The site on this target is a helical surface with two kinds of chemistry side by side. A greasy strip of phenylalanine, valine and alanine side chains runs along it, fringed by lysines and arginines. A binder has to cover the grease with nonpolar side chains and answer the positive charge with acids or hydrogen-bonding groups, without pressing charge into the grease or leaving bulk where it doesn't fit.

The target was the bacterial large ribosomal subunit protein uL29, and the binder a 90-residue helical miniprotein. Every structure and outcome below was computed by a predictive model; nothing was measured at the bench.

Target sequence: MTMDAKELRALSPEELREKHRQSKEELFNLRFQSAVGQLTNTSRIREVKRTIARILTVLRDKETGEVAAGVRR

Starting binder sequence: MSEEEKIKAKALKIMKKLMKEIFELFLKLDEENGLSEKISDKVSEKLAKELAKVNEPDEKKMKKKIKKIIKKLVAEGVEENAEEEEEEEQ

Computed backbone of the complex, before any changes:
């Protein structure tokens, strides 16, 4: 399902990278299904694209924050 | 159900079975070349067109052809970037 940024921020960077890979695979499959006329839920492509964008944003924030936190810790 | 429809259904089943391997190849090439989302769309369209042309579904043949298609699309993506640069200058 669609996850908001709060839910994604609760995940570790490793969990986020795995979700990112899974979401890219889902998008790849959805695009193929759409191209062969077998996709019934066309809004799913937009939902997956949004999820990917959110994952990347959270990962970038965590990596930037980890560098800053690493200096303090 | 017509014979053509049975052939297409079998070809689609084979393609779906190969989709994980196809994605892994695409992902590897994407990491090596920095491919855009535009290439992902082109791959999906080319795979659909090749699926429509299949007369004798065979997993080994289809796998070889798909790998060639992906490699060709990567090369086109590199050339397309270079052409876009030249058109902007002219």
């Amino acid at each position: 399902m669609t996850m908001d940024a709060k839910e994604l921020r609760a995940l570790s960077p490793e969990e986020l990278r795995e979700k990112h890979r899974q979401s890219k695979e889902e998008l790849f499959n959805l695009r193929f299904q759409s191209a062969v006329g077998q996709l019934t839920n066309t809004s799913r492509i937009r939902e997956v694209k949004r999820t990917i964008a959110r994952i990347l944003t959270v990962l970038r924030d965590k990596e930037t924050g980890e560098v800053a936190a690493g200096v303090r810790r | 159900m017509s014979e053509e429809e049975k052939i297409k259904a079998k070809a689609l089943k084979i393609m779906k079975k190969l989709m994980k391997e196809i994605f892994e190849l695409f992902l590897k090439l994407d990491e090596e070349n920095g491919l855009s989302e535009k290439i992902s769309d082109k791959v999906s369209e080319k795979l659909a067109k090749e699926l429509a042309k299949v007369n004798e579904p065979d997993e080994k043949k289809m796998k070889k052809k798909i790998k060639k298609i992906i490699k060709k699309l990567v090369a086109e993506g590199v050339e397309e970037n270079a052409e876009e640069e030249e058109e902007e200058e002219q």

In the starting design, binder helix 1 laid L12, M15, M19, I22, F23 and F26 along the target's F28 and F32. Binder helix 2 added V43, L47 and A48, while its acids E37 and D41 paired with the target's R31. This was the first working design.

### Candidate 1: L12→F + E37→G + S44→P

Due to L12→F + E37→G + S44→P, the interaction was predicted to be essentially undisturbed, and the working design stayed as it was. On helix 1, L12 had covered the target's F32 and Q38; F12 reached V36 as well. On helix 2, E37 gave up its salt bridge with R31, and S44 its contact with the same arginine. The pose shifted, and binder D30 lost its salt bridge with K24 while E45 came to rest on R31. Added aromatic surface may have offset the lost charge pairing, though the three changes were not separated.

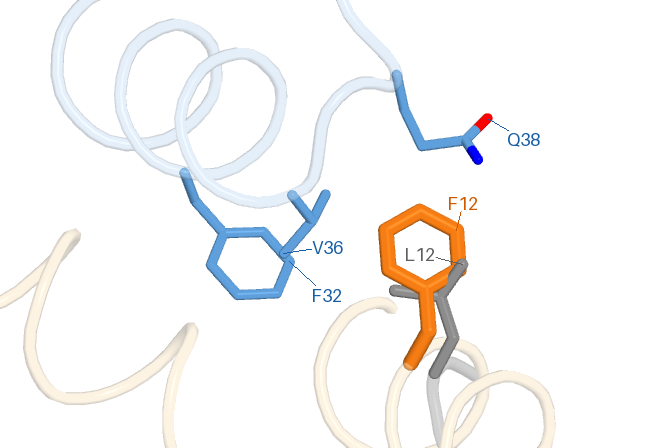
Close-up of L12→F, with the old side chain gray, the new one orange, and the target's F32, V36 and Q38 blue. The close-ups each come from a single predicted structure, whose polar contacts are dashed; the discussion ignores those that don't recur across predictions.

### Candidate 2: A48→V

The predicted outcome of A48→V was no real change in binding to the target, so it was not carried forward. A48, on helix 2, had sat against the target's A35. V48 kept that contact and extended to V36, and binder E24 picked up a salt bridge with R21. The likely reading is that a slightly larger nonpolar side chain suited this greasy patch but added too little to matter.

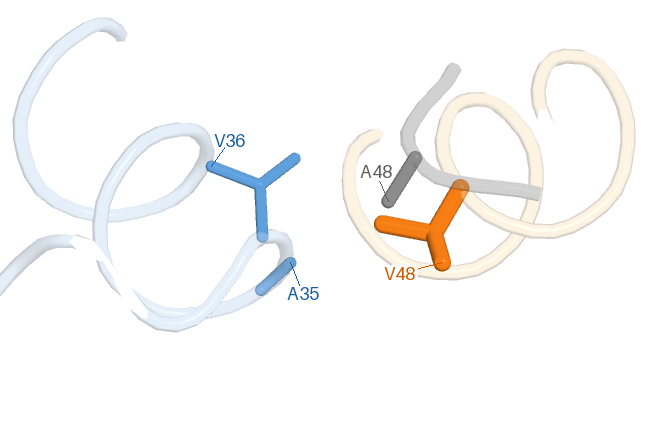
Close-up of A48→V beside the target's A35 and V36.

### Candidate 3: L12→V + F23→L + D41→Y

For the L12→V + F23→L + D41→Y variant, the predicted strength of binding shrank, and the working design was kept. L12 had rested on the target's F32 and Q38, F23 on K24, E25 and F28, and D41 had paired with R31. The model could not place the variant with confidence, so its new contacts could not be read. One plausible cause is reduced nonpolar cover on helix 1, where one side chain became smaller and another lost its aromatic ring, but D41→Y could equally have contributed.

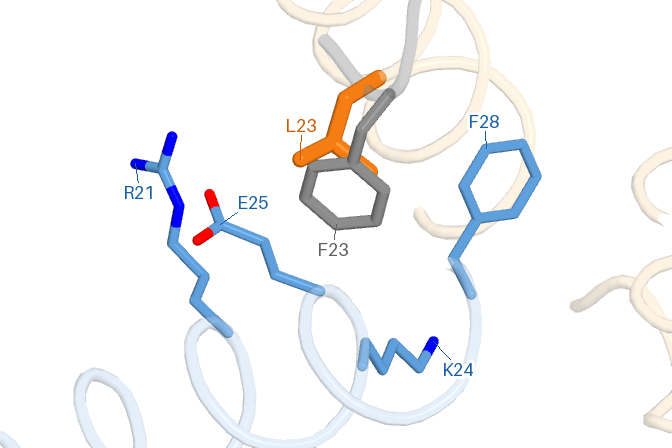
Close-up of F23→L near the target's R21, K24, E25 and F28.

### Candidate 4: K16→E + F26→Y + E37→A

Mutant: K16→E + F26→Y + E37→A; predicted classification: affinity-neutral. The working design did not change. K16, on helix 1, lost its hydrogen bond to the target's Q38 when it became E16. Y26 still lay on F28, as F26 had, so the aromatic contact survived the added hydroxyl. A37 kept only a light touch on R31 in place of a salt bridge. Binder L51 gained contact with V36, which may have helped to compensate.

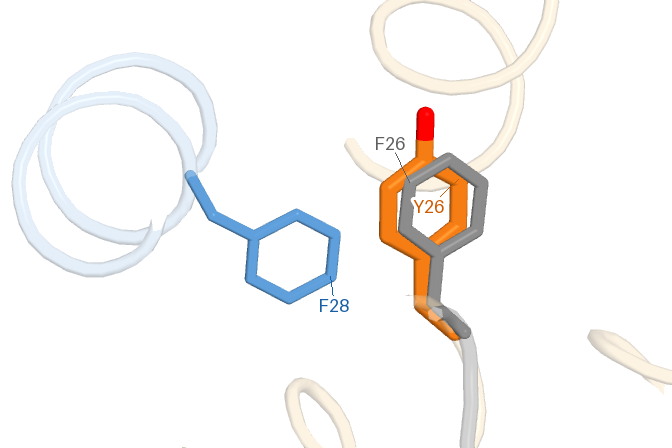
Close-up of F26→Y against the target's F28.

### Candidate 5: D41→N + L51→I

Due to D41→N + L51→I, the interaction was predicted to be much as before, and neither change was carried forward. D41, on helix 2, had both touched the target's R31 and paired with its charge. N41 kept the touch but, being neutral, not the salt bridge. I51 settled on F32, where L51 had made only slight contact, and binder L12 reached V36. The extra nonpolar contact may have balanced the lost charge pair.

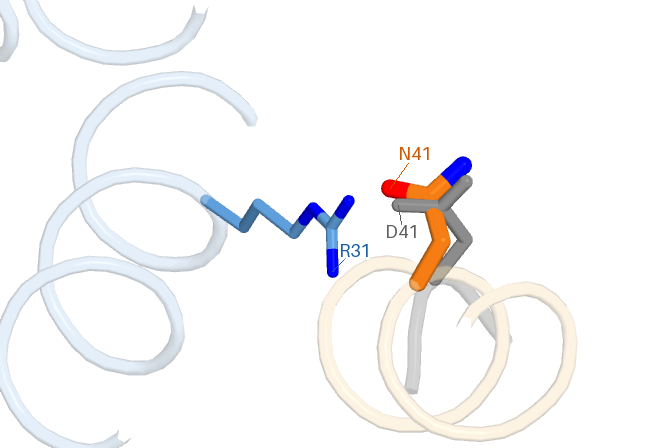
Close-up of D41→N at the target's R31.

### Candidate 6: S44→K + L47→V + A48→D

The predicted outcome of S44→K + L47→V + A48→D was a large loss of binding to the target, and the working design stood. All three positions are on helix 2: S44 had lain against the target's R31, L47 against F32 and A48 against A35. No trustworthy placement emerged for the variant. Charge is the likeliest culprit, since K44 would bring a positive group towards an arginine and D48 an acid into a nonpolar patch. The shorter V47 could not be ruled out.

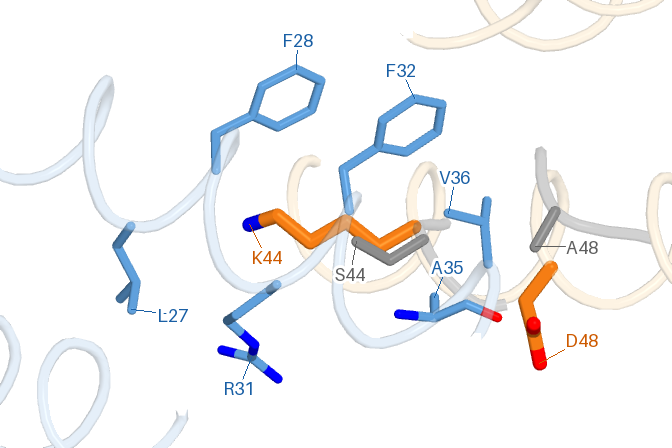
Close-up of S44→K and A48→D around the target's L27, F28, R31, F32, A35 and V36.

### Candidate 7: E37→Y + D41→I + L51→F

For the E37→Y + D41→I + L51→F variant, the strength of binding was predicted to shrink, so the working design remained. E37 and D41 had both formed salt bridges with the target's R31, while L51 had only skimmed F32 and V36. The new interface was not resolved with confidence. Candidates 4 and 5 had each removed one of these acids without a predicted penalty; here both went at once, which may have left R31 without a charged partner. The larger F51 remained a possible contributor.

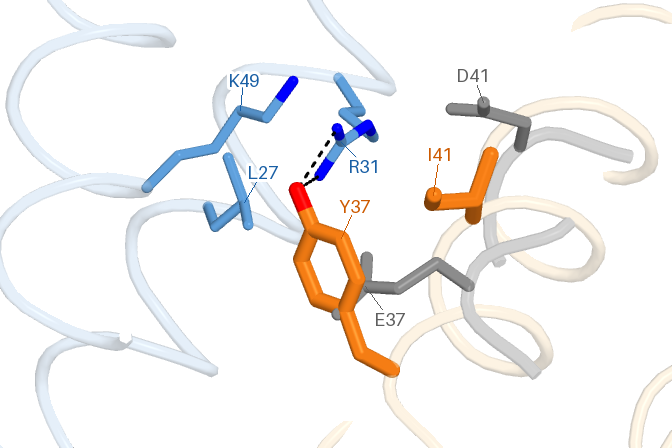
Close-up of E37→Y and D41→I near the target's L27, R31 and K49.

### Candidate 8: D30→P + V43→L + A48→M

Mutant: D30→P + V43→L + A48→M; predicted classification: affinity-reducing. The working design was retained. D30, towards the end of helix 1, had paired with the target's K24; on helix 2, V43 had covered F28 and A48 had covered A35. The variant's pose was too uncertain to interpret. P30 cannot carry the charge that K24 had matched, but candidate 1 had lost the same salt bridge without a predicted penalty, so that alone was a weak explanation. Extra bulk at 43 and 48 was another possibility.

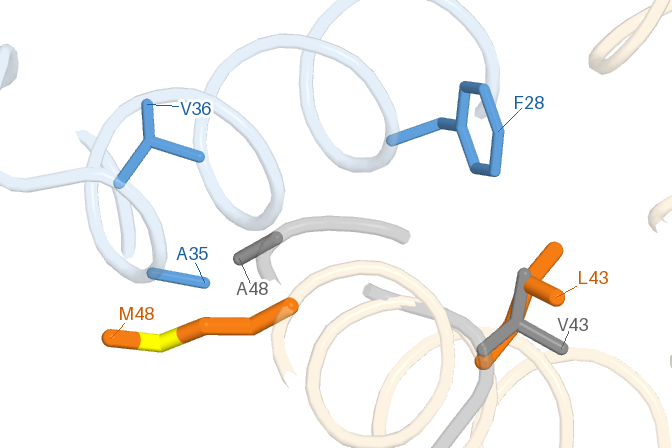
Close-up of A48→M and V43→L near the target's F28, A35 and V36.

### Candidate 9: M19→S + S44→G

Due to M19→S + S44→G, the interaction was predicted to be greatly reinforced, and this became the working design. M19, on helix 1, had spread over the target's F28, N29 and F32; S19 only grazed the first two. G44 swapped contact with R31 for a light touch on F28. The pose shifted: binder L12 reached V36, E37 left R31 for L56, and S40 moved its hydrogen bond from R31 to K24. Smaller side chains may have permitted the new fit, but the contacts did not account for the size of the gain, nor show which change mattered.

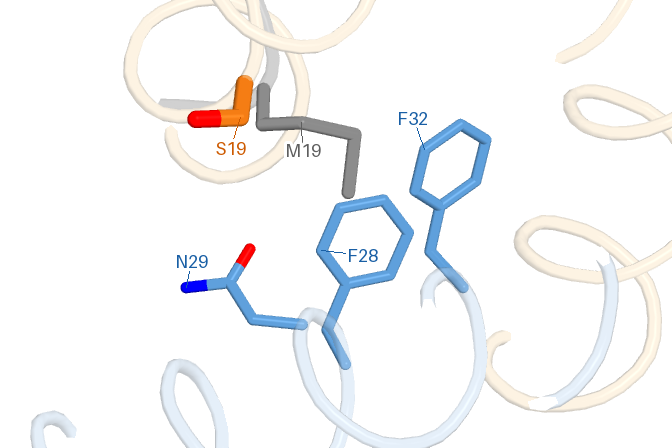
Close-up of M19→S near the target's F28, N29 and F32.

### Candidate 10: K17→R

The predicted outcome of K17→R was no real change in binding to the target, and the working design was kept. Position 17 is on helix 1 but had no lasting contact with the target, before or after. Swapping one positive side chain for another at a site that doesn't touch the target would be expected to matter little.

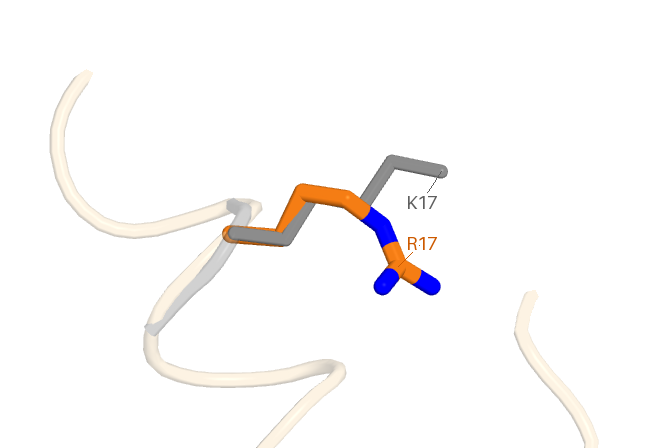
Close-up of K17→R, with no target residue close enough to be drawn.

### Candidate 11: I22→P + L47→F

For the I22→P + L47→F variant, the predicted strength of binding shrank, and neither change was kept. P22 on helix 1 and F47 on helix 2 both still lay on the target's F28, as I22 and L47 had in the working design. The losses were elsewhere: binder L12 came away from V36, and K16 lost its hydrogen bond to Q38. Those losses plausibly outweighed a new contact between binder K20 and E25.

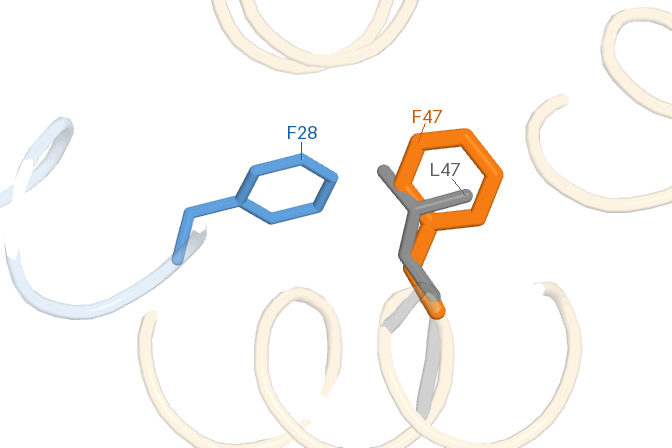
Close-up of L47→F against the target's F28.

### Candidate 12: N81→Q

Mutant: N81→Q; predicted classification: affinity-enhancing. Q81 was carried into the working design. Position 81, on helix 3, touched no target residue in either version. The one recorded gain was on helix 2, where binder E37 formed a salt bridge with the target's K24. Opposite charges make that contact favorable, but nothing in the contacts showed how a change at 81 would bring it about.

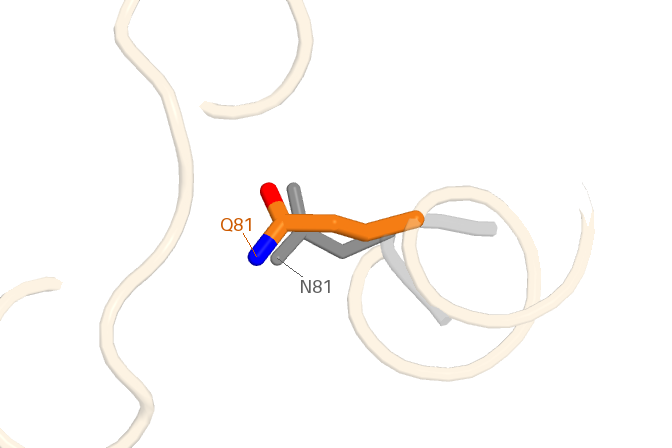
Close-up of N81→Q, with no target residue close enough to be drawn.

### Candidate 13: S19→L + E24→D + A48→V

Due to S19→L + E24→D + A48→V, the interaction was predicted to be reinforced, and all three changes joined the working design. L19 now lay on the target's F32, where S19 had only brushed F28 and N29. V48 held the same three neighbors as A48, namely F28, R31 and F32, while position 24 made no steady contact either way. Binder A52 lost its contact with F32. A nonpolar side chain at 19 offered the likeliest reason, although the changes were made together.

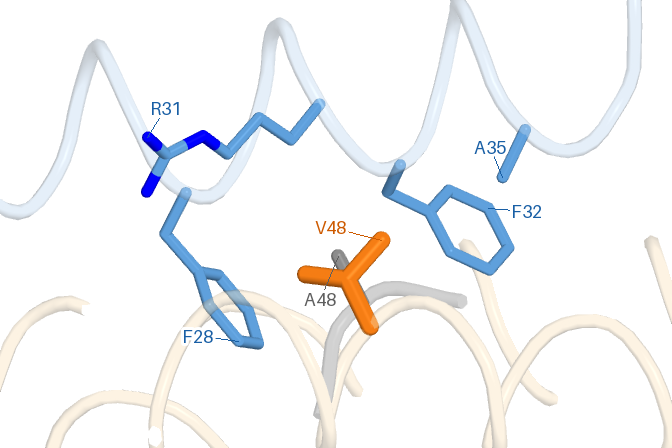
Close-up of A48→V among the target's F28, R31, F32 and A35.

### Candidate 14: K20→P + F26→Y

The predicted outcome of K20→P + F26→Y was no real change in binding to the target, so the working design stayed. K20, on helix 1, had formed a salt bridge with the target's E25 but also sat near the like-charged R21. P20 only grazed E25. Losing an attraction and a repulsion together may have roughly cancelled. Y26 made faint contact with K24, where F26 had made none in this pose.

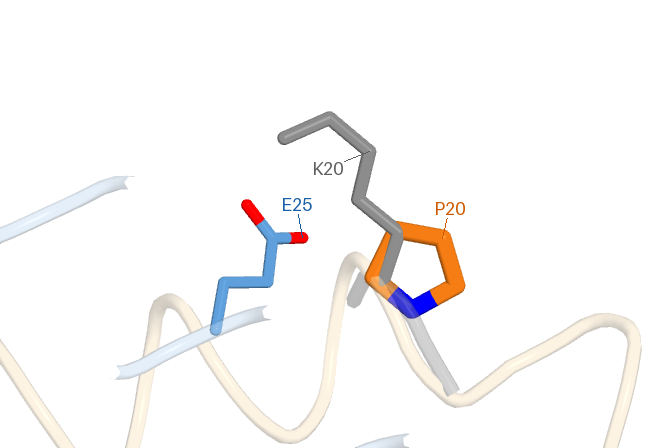
Close-up of K20→P beside the target's E25.

### Candidate 15: K16→R

For the K16→R variant, the strength of binding was predicted to shrink severely, and K16 was kept. In the working design, K16 on helix 1 made a hydrogen bond to the target's Q38. R16 kept the positive charge but only skimmed F32 and Q38. Since charge was conserved, the bulkier arginine probably failed to reproduce lysine's fit and its hydrogen bond.

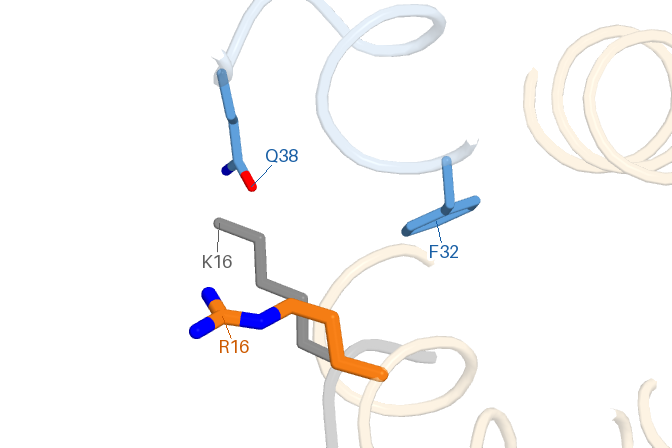
Close-up of K16→R near the target's F32 and Q38.

### Candidate 16: K42→R

Mutant: K42→R; predicted classification: affinity-neutral. The working design did not change. Position 42 is on helix 2 but had no steady contact with the target, and R42 made none either. With the charge preserved and no partner nearby, little effect would be expected.

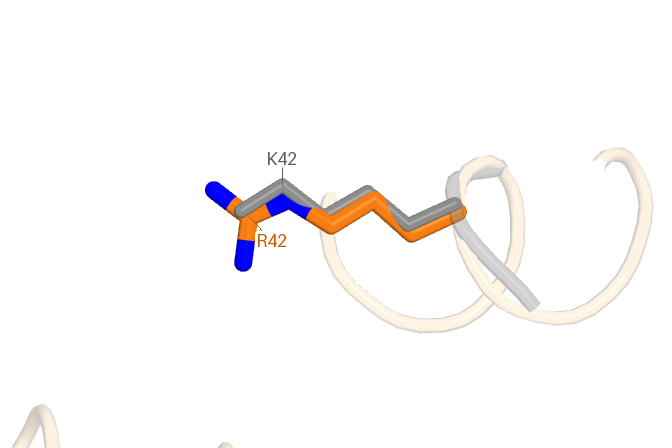
Close-up of K42→R, with no target residue close enough to be drawn.

### Candidate 17: K16→I + L27→D + A82→E

Due to K16→I + L27→D + A82→E, the interaction was predicted to be severely undermined, and the working design was kept. K16 had held its hydrogen bond to the target's Q38, and L27, also on helix 1, had rested on R21. A82, on helix 3, had no steady contact. The variant's placement was not reliable enough to read. I16 cannot hydrogen-bond through its side chain, a likely part of the loss given candidate 15, but the share due to D27 or E82 stayed unknown.

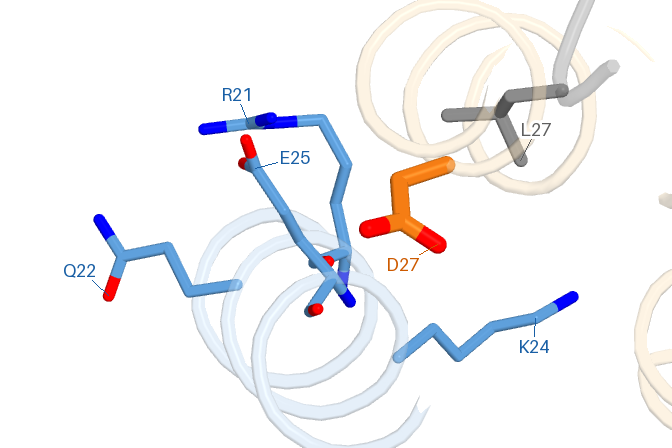
Close-up of L27→D, the variant laid onto the earlier design's pose, near the target's R21, Q22, K24 and E25.

### Candidate 18: E83→A

The predicted outcome of E83→A was no real change in binding to the target, and E83 stayed. This helix 3 position touched nothing on the target before or after. Removing its negative charge apparently cost nothing, as would be expected so far from any partner.

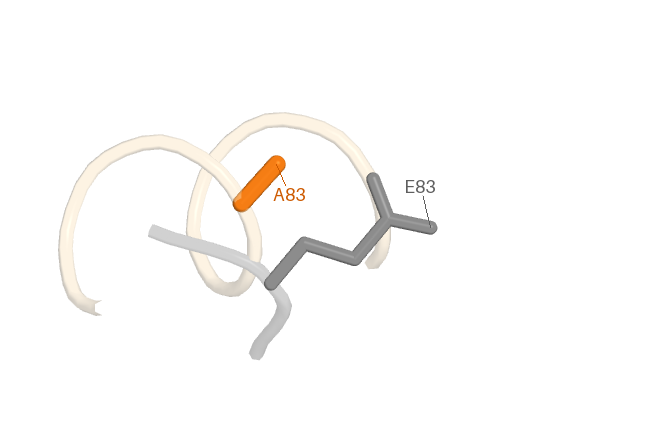
Close-up of E83→A, with no target residue close enough to be drawn.

### The final design

The best design was the one set by candidate 13. It differed from the start by M19→L + E24→D + S44→G + A48→V + N81→Q, and its predicted binding was far stronger than the starting design's.

Final binder sequence: MSEEEKIKAKALKIMKKLLKEIFDLFLKLDEENGLSEKISDKVGEKLVKELAKVNEPDEKKMKKKIKKIIKKLVAEGVEEQAEEEEEEEQ

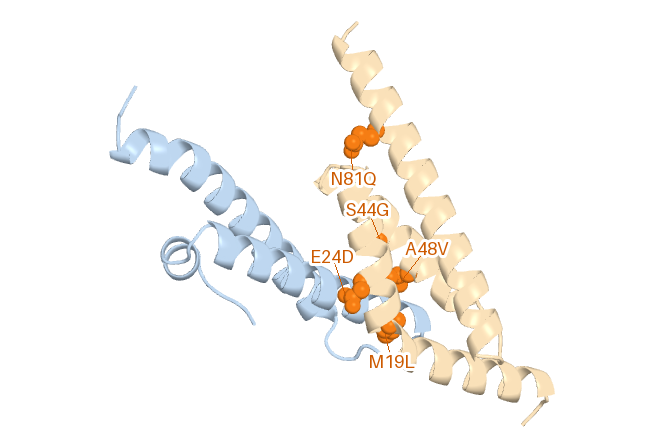
The whole final complex, with the target pale blue, the binder pale orange, and the side chains that differ from the start as orange spheres.

### What this target wants from a binder

The predictions favor a nonpolar face on the target's F28 and F32. In the final model, binder L12, M15, L19, I22 and F23 supplied it from helix 1, and L47, V48 and L51 from helix 2. Leucine at 19 looked suitable, though it arrived with other changes. At 48, valine was neutral alone and part of a later gain, whereas groups containing aspartate or methionine there were predicted to lose binding.

Around that core, the predictions favor acids facing the basic fringe: D30 and E37 towards K24, and D41 towards R31. Single losses among these were sometimes tolerated, but the candidate that removed both E37 and D41 was predicted to be weaker. Position 16 deserves the most care. In the improved pose, lysine bonded to Q38 and even arginine was predicted to be far worse, although glutamate had passed in a group in the original pose.

Position 44 favored something small: glycine came with the largest gain, and lysine with a large loss, each in company. Positions 17, 42 and 83, away from the target, were predicted to be indifferent to the changes tried, yet N81→Q was predicted to help without touching the target, so distance alone doesn't guarantee silence.